Antibody Fv design against a bacterial toxin

Target, a bacterial toxin: MPKYILSTEAQNSLKGIQKFSKENFGKNRTKLYLEELRKQLKALAENPSLGVVREDLKVGFYSHFTGSHTIYYRIPPEYIDIIDVLHQSMDPSRHISN

Starting Fv, with each chain numbered sequentially: VH: QVQLQQSGADLVRPGASVKLSCTASGFTFTHFFFHWVKQRPEQGLEWIGRIRPKTGGTKYAPKFQDKATLTADTSSNTAYLQLSSLTSEDTAVYYCGRGDHFDSWGQGTTLTVSS VL: DIVMTQSQKLMSTSVGDRVSITCKASQIVNIDVAWYQQKPGQSPKPLIYLASARFTGVPDRFTGSGSGTDFTLTINNVQSDDLADYFCLQTDKLPLTFGAGTKLELK

Backbone model:
Amino acid sequence: MPKYILSTEAQNSLKGIQKFSKENFGKNRTKLYLEELRKQLKALAENPSLGVVREDLKVGFYSHFTGSHTIYYRIPPEYIDIIDVLHQSMDPSRHISN
Amino acid sequence: QVQLQQSGADLVRPGASVKLSCTASGFTFTHFFFHWVKQRPEQGLEWIGRIRPKTGGTKYAPKFQDKATLTADTSSNTAYLQLSSLTSEDTAVYYCGRGDHFDSWGQGTTLTVSS
Amino acid sequence: DIVMTQSQKLMSTSVGDRVSITCKASQIVNIDVAWYQQKPGQSPKPLIYLASARFTGVPDRFTGSGSGTDFTLTINNVQSDDLADYFCLQTDKLPLTFGAGTKLELK
């Protein structure tokens, strides 16, 4: 099975998403949203071509829009490497280092 | 088993065009970029370009911009390299490679351009 | 274009030795370097990606190191089957560029 690996940055971003969502939308909506985001990560691991090429950030980088957030990743030989998960309003060039 | 099967050796005359093929099996063709590489003893390995079969999108090394055309056929899981206006400088072995890290290579196609 | 320089064109070694093959980039390429092995009449075989990660099935006596501009492929306990050409590739910037290769042969 194809799989994904979360970077330290992506793990921290997901924790921030969880905290913000719980504070603003409550526990149940947060659980549903995180479950949907996890489904998107798994779908992306099964089909890495879902994303668009992001050479503007770095050769070999891709992004996949999920509505409220964009998943940034690269594609090593046997998995996808999740670089970060950023809210759609955030500038990836400020948050994703080379 | 992941495999890239390339077309057989070809002997062509200067000025002609040739179309080389790379047929994928053992994985989902549209999940990967495909690259083409030229190998000559004195010049080593040279990257020609890449194609994304899902979109048809291509990128070329500047040296090959006017020489090479990359296409892909998702119904036959085949990537193609077309070389035009052939000269003796195009005599080489040509490889296809899969993905951002060339984790699989085709067996190579020898092209000889001779009058 | 980024030039990948392998300063040693030919290296002589003995079975059981440790050898180090170097590759230097003309510009910073971070960790985006791969290594390949090629024997006469064969296509390149993948060894290392992203400077230090081994492709599946590559023996752990092959190790990669480096970042920025200076990269090394180290072969511990050289076997006769390891006698081949070794190439680096940078994948940081287009066009992708290869080193000219280092041939490893027996003394």
């Amino acid at each position: 099975m194809p799989k994904y690996i979360l970077s330290t940055e992506a793990q921290n971003s997901l924790k921030g998403i969880q905290k913000f969502s719980k504070e603003n939308f409550g526990k149940n909506r947060t659980k549903l949203y995180l479950e949907e985001l996890r489904k998107q990560l798994k779908a992306l691991a099964e089909n890495p071509s879902l994303g668009v090429v992001r050479e503007d950030l770095k050769v070999g980088f891709y992004s996949h829009f999920t509505g409220s957030h964009t998943i940034y990743y690269r594609i090593p030989p046997e998995y996808i490497d999740i670089i970060d998960v950023l809210h759609q309003s955030m500038d990836p060039s400020r948050h994703i280092s080379n | 088993q992941v495999q890239l099967q390339q077309s057989g050796a070809d002997l062509v005359r200067p000025g002609a065009s040739v179309k080389l093929s790379c047929t994928a099996s053992g994985f989902t063709f549209t999940h990967f970029f495909f690259h083409w590489v030229k190998q000559r003893p004195e010049q080593g390995l040279e990257w020609i370009g890449r194609i994304r079969p899902k979109t048809g999108g291509t990128k070329y090394a500047p040296k090959f911009q006017d020489k090479a055309t990359l296409t892909a056929d998702t119904s036959s899981n085949t990537a193609y390299l077309q070389l035009s206006s052939l000269t003796s400088e195009d005599t080489a072995v040509y490889y296809c490679g899969r993905g951002d890290h060339f984790d699989s290579w085709g067996q190579g196609t020898t092209l000889t351009v001779s009058s | 274009d980024i030039v990948m320089t392998q300063s040693q064109k030919l290296m002589s070694t003995s079975v059981g030795d440790r050898v180090s093959i170097t590759c230097k980039a003309s510009q910073i390429v971070n960790i985006d370097v791969a290594w390949y092995q090629q024997k006469p009449g064969q296509s390149p075989k993948p060894l290392i990606y992203l400077a230090s990660a081994r492709f599946t099935g590559v023996p752990d006596r092959f190790t990669g190191s480096g970042s920025g501009t200076d990269f090394t492929l180290t072969i511990n306990n050289v076997q006769s089957d390891d006698l081949a050409d070794y190439f680096c590739l940078q994948t940081d910037k287009l066009p992708l560029t290869f080193g000219a290769g280092t041939k490893l042969e027996l003394k």

All structures here are models of the complex, and all binding outcomes are predictions from them rather than measurements.

The first variant combines heavy-chain Arg52→Leu in CDR-H2 with light-chain Asp92→Trp in CDR-L3, and scores far below the starting design. Arg52 hydrogen-bonds to the backbone of target Ser49 and Gly51 and lies against Val53, while Asp92 forms a salt bridge with target Lys58. Neither replacement can reproduce those polar interactions. The variant has no reliable modeled pose, and the two effects cannot be separated. The starting design remains the incumbent.

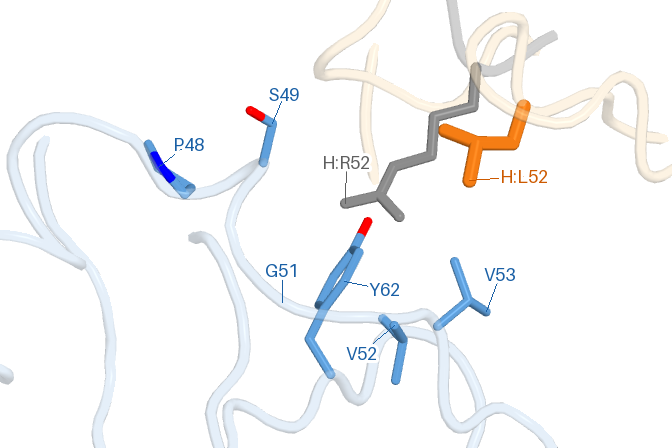
Heavy-chain Arg52→Leu near target Ser49, Gly51 and Val53, with the old side chain gray, the new one orange and target residues blue. The close-ups each come from a single predicted structure, whose polar contacts are dashed; the text counts only contacts that most of the models share.

Heavy-chain Asp103→Glu, in CDR-H3, ranks better and is carried forward. Both acids rest against target Pro77, and light-chain Leu50 gains a contact with target Arg74. The extra methylene may ease the fit around the proline without changing the charge.

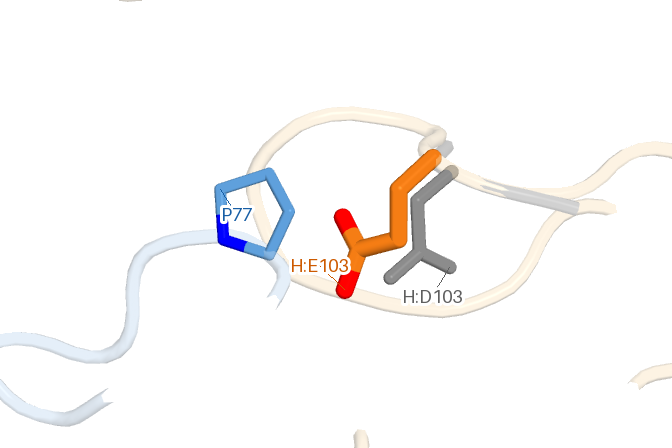
Heavy-chain Asp103→Glu beside target Pro77.

Together, heavy-chain Arg50→Lys in CDR-H2 and light-chain Asp92→Asn are predicted to stabilize the complex, and both are kept. Lys50 preserves the salt bridge to target Glu55. Asn92 gives up the one to Lys58 and only grazes Lys58 and Val59. Light-chain Asp32 also loses its bridge to target Arg74, while heavy-chain Arg52 gains contact with Tyr62. These changes do not readily explain the gain, and neither substitution can be credited alone.

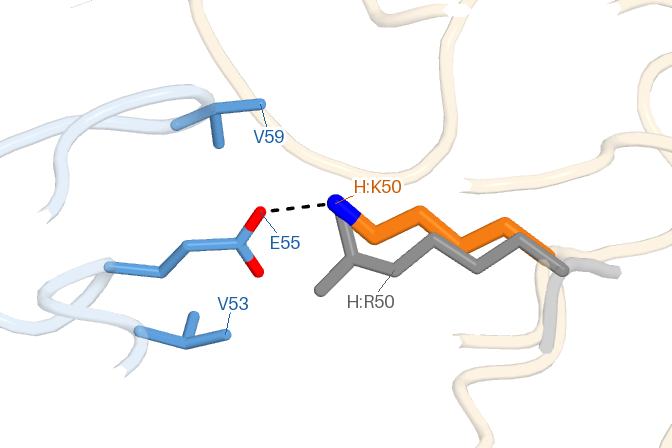
Heavy-chain Arg50→Lys with target Val53, Glu55 and Val59.

With heavy-chain Asp100→Met in CDR-H3, computed binding goes down sharply, so the aspartate stays. Asp100 both touches and hydrogen-bonds to target Tyr62, whereas the variant cannot be placed with confidence. Methionine is longer and a poor hydrogen-bond acceptor, which suggests that this spot needs a short polar partner for the tyrosine.

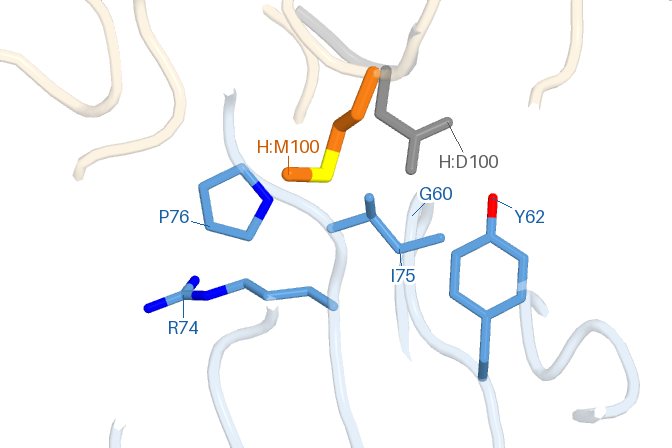
Heavy-chain Asp100→Met, laid onto the earlier design's pose, near target Tyr62, Arg74 and Ile75.

Light-chain Asn92→Pro ranks worse than the incumbent and is dropped. Where asparagine makes only glancing contact, proline sits against target Lys58, and its backbone hydrogen-bonds to that of Val59. The Asp32 bridge to Arg74 returns, while the Arg52 contact with Tyr62 disappears. The added contacts do not pay off, perhaps because proline constrains CDR-L3 unfavorably.

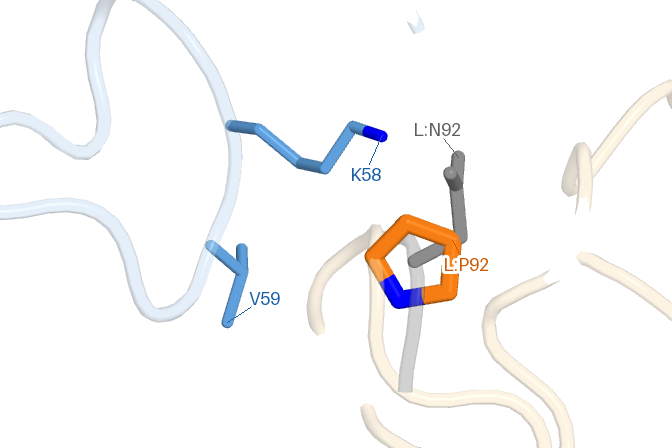
Light-chain Asn92→Pro beside target Lys58 and Val59.

Light-chain Leu94→Lys, in CDR-L3, is predicted to be deleterious, and leucine is retained. The substitution trades a nonpolar contact with target Val59 for a salt bridge to Glu55. Heavy-chain Phe32 and Arg52 also lose their contacts with target Ile75 and Tyr62, respectively. Since heavy-chain Lys50 already pairs with Glu55, a second positive charge may be worth less than covering the valine.

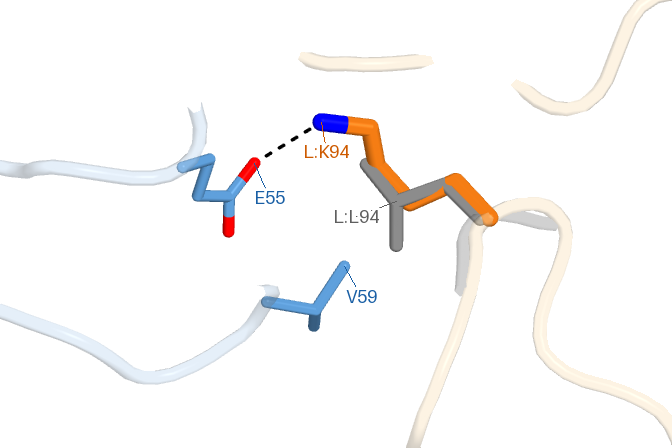
Light-chain Leu94→Lys with target Glu55 and Val59.

Light-chain Asn30→Asp, in CDR-L1, scores above the incumbent and replaces it. Asparagine only brushes target Lys58 and Asn98, but the similarly sized aspartate forms a salt bridge with Lys58. Nearby Asp32 regains its bridge to Arg74, although Arg52 loses contact with Tyr62. Added negative charge appears to suit this basic patch of the toxin.

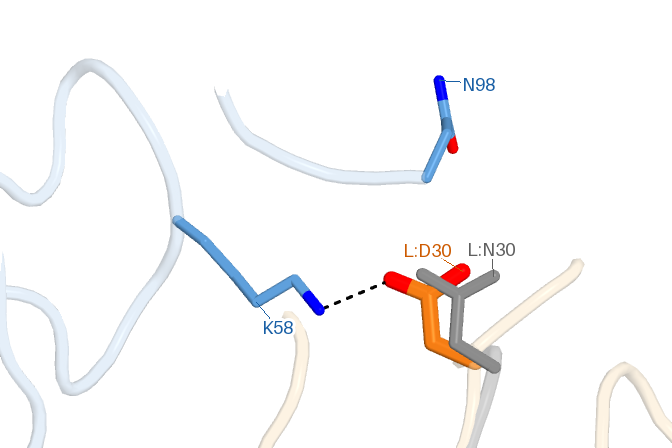
Light-chain Asn30→Asp near target Lys58 and Asn98.

Computed binding goes down with the light-chain framework substitution Tyr49→Met, which is not kept. Both residues lie against target Pro77. Heavy-chain Asp100 picks up a contact with target Gly60, and the Asp32 bridge to Arg74 is lost. Aromatic rings stack well on proline, and a flexible methionine probably offers a poorer surface.

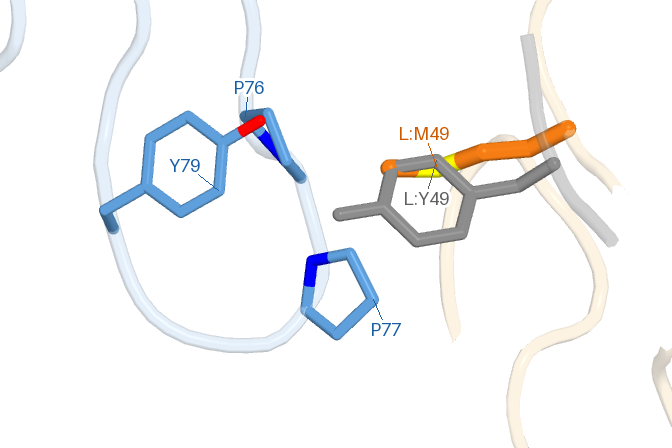
Light-chain Tyr49→Met with target Pro76, Pro77 and Tyr79.

Light-chain Lys93→Thr, in CDR-L3, is predicted to be neutral, leaving the incumbent in place. Either residue makes only marginal contact with target Val59, so length and charge seem to matter little here.

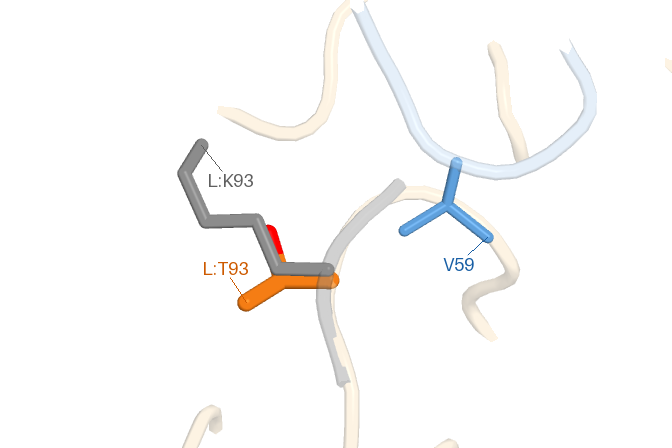
Light-chain Lys93→Thr near target Val59.

Light-chain Tyr49→Leu ranks far worse and is discarded. Leucine still touches target Pro77, so a missing contact does not explain the size of the drop. Taken with the methionine variant, it suggests that the flat tyrosine ring provides something hydrophobicity alone does not.

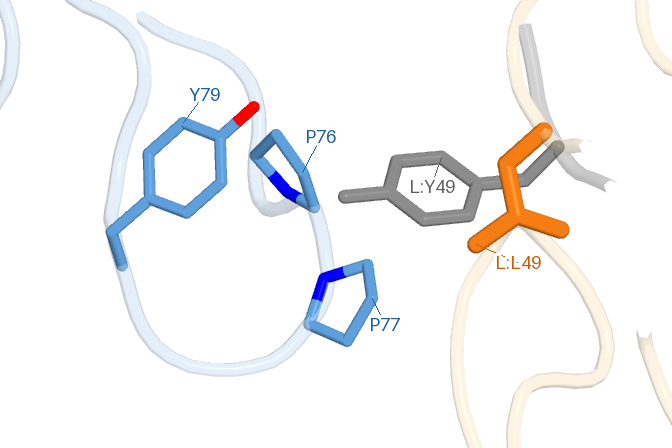
Light-chain Tyr49→Leu with target Pro76, Pro77 and Tyr79.

Heavy-chain Lys54→Tyr in CDR-H2, paired with light-chain Leu94→Ile, is predicted to destabilize the complex, and neither is adopted. Tyr54 stays against target Ser49 but lacks the lysine's hydrogen bond to its backbone. Ile94 merely skims Val59 and Glu55, where leucine rests firmly on the valine. The heavy chain gains a hydrogen bond from the Thr30 backbone to Ser49 and the Arg52 contact with Tyr62, while light-chain Asp32 loses Arg74. Either substitution, or both, could be responsible.

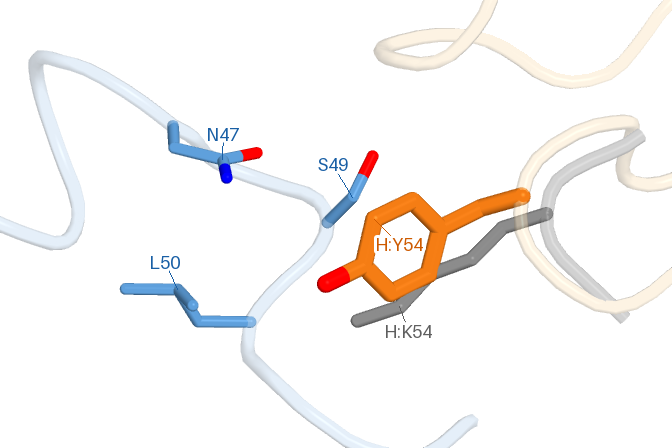
Heavy-chain Lys54→Tyr with target Asn47, Ser49 and Leu50.

With light-chain Thr91→Leu in CDR-L3, computed binding goes up, and the variant becomes the incumbent. Both residues have almost no contact with the toxin, just a faint one at Val59. The difference appears in heavy-chain His101, which gains a hydrogen bond to the backbone of target Ile75 and a contact with Pro77. The larger leucine may act indirectly, by helping to position CDR-H3.

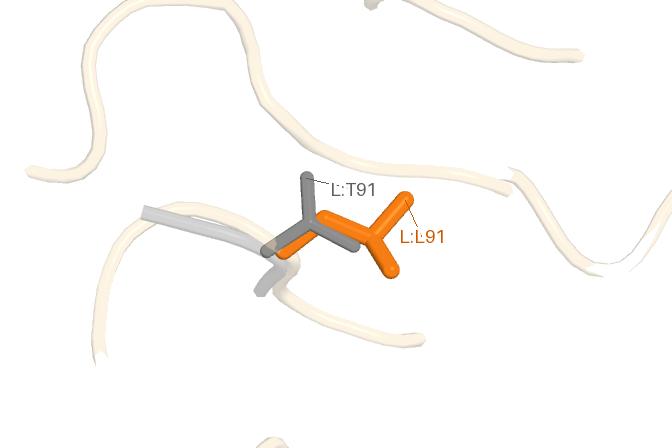
Light-chain Thr91→Leu, with no target residue close enough to be drawn.

Light-chain Phe55→Leu, in CDR-L2, scores about level with the incumbent, so phenylalanine stays. Leucine maintains the contact with target Pro77. Light-chain Tyr49 adds contacts with target Pro76 and Tyr79, and heavy-chain Phe32 with Pro48, for no net gain. Unlike position 49, this side of the proline seems to accept an aliphatic residue.

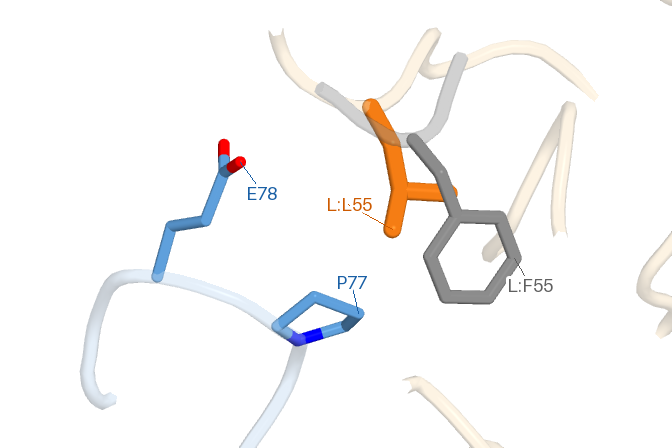
Light-chain Phe55→Leu beside target Pro77 and Glu78.

Heavy-chain His101→Leu, in CDR-H3, scores below the incumbent and is set aside. The hydrogen bond to the backbone of target Ile75 and the contact with Pro77 give way to a contact with Pro76. Leucine has neither a polar group nor a ring, and either lack could matter.

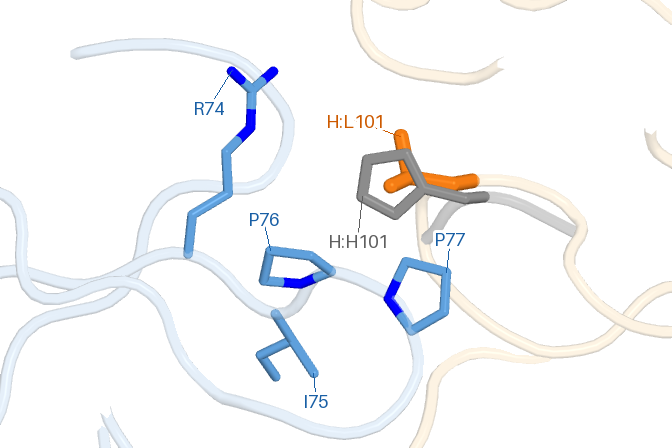
Heavy-chain His101→Leu with target Arg74, Ile75, Pro76 and Pro77.

Heavy-chain His101→Tyr leaves computed binding essentially unchanged, and histidine is retained. Tyrosine also loses the backbone hydrogen bond, but it spreads across target Ile75, Pro76 and Pro77. Broad ring contact apparently makes up for the bond, as leucine's smaller footprint does not.

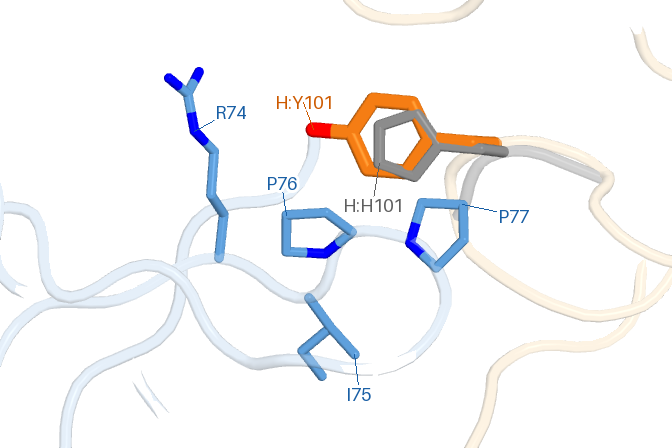
Heavy-chain His101→Tyr with target Arg74, Ile75, Pro76 and Pro77.

The best design carries heavy-chain Arg50→Lys and Asp103→Glu with light-chain Asn30→Asp, Thr91→Leu and Asp92→Asn. It ranks far better than the start, and its interface is modeled with confidence.

Final design: VH: QVQLQQSGADLVRPGASVKLSCTASGFTFTHFFFHWVKQRPEQGLEWIGKIRPKTGGTKYAPKFQDKATLTADTSSNTAYLQLSSLTSEDTAVYYCGRGDHFESWGQGTTLTVSS VL: DIVMTQSQKLMSTSVGDRVSITCKASQIVDIDVAWYQQKPGQSPKPLIYLASARFTGVPDRFTGSGSGTDFTLTINNVQSDDLADYFCLQLNKLPLTFGAGTKLELK

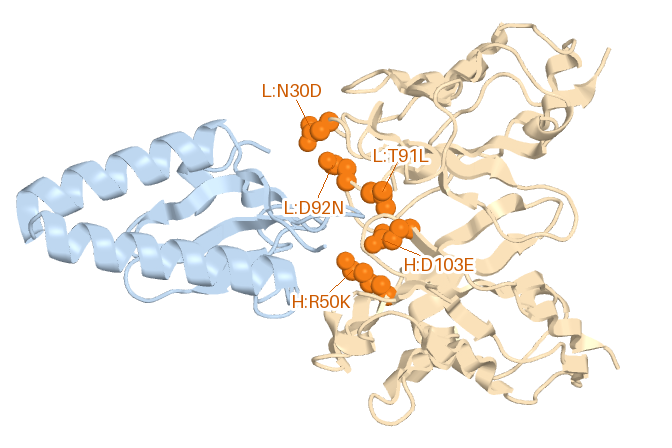
The final complex, with the target pale blue, the binder pale orange and side chains that differ from the start as orange spheres.

On this toxin, the predictions favor a binder that surrounds the loop from Ile75 to Pro77. They prefer tyrosine at light-chain 49, a ring such as histidine or tyrosine at heavy-chain 101, and glutamate over aspartate at heavy-chain 103. Light-chain 55 accepts phenylalanine or leucine, and leucine at light-chain 91 appears to help from behind the interface.

Elsewhere, the favored design matches the target's charges and polar groups. Light-chain Asp30 and Asp32 face Lys58 and Arg74, heavy-chain Lys50 faces Glu55, and heavy-chain Asp100 hydrogen-bonds to Tyr62. Heavy-chain Arg52 and Lys54 hold the target backbone around Ser49, though neither is tested alone, and light-chain Leu94 covers Val59.

The predictions argue most strongly against methionine at heavy-chain 100, leucine at light-chain 49, and the combination of heavy-chain Leu52 with light-chain Trp92. They also disfavor light-chain Met49, Pro92 and Lys94, and heavy-chain Leu101, even though each comes with a new contact.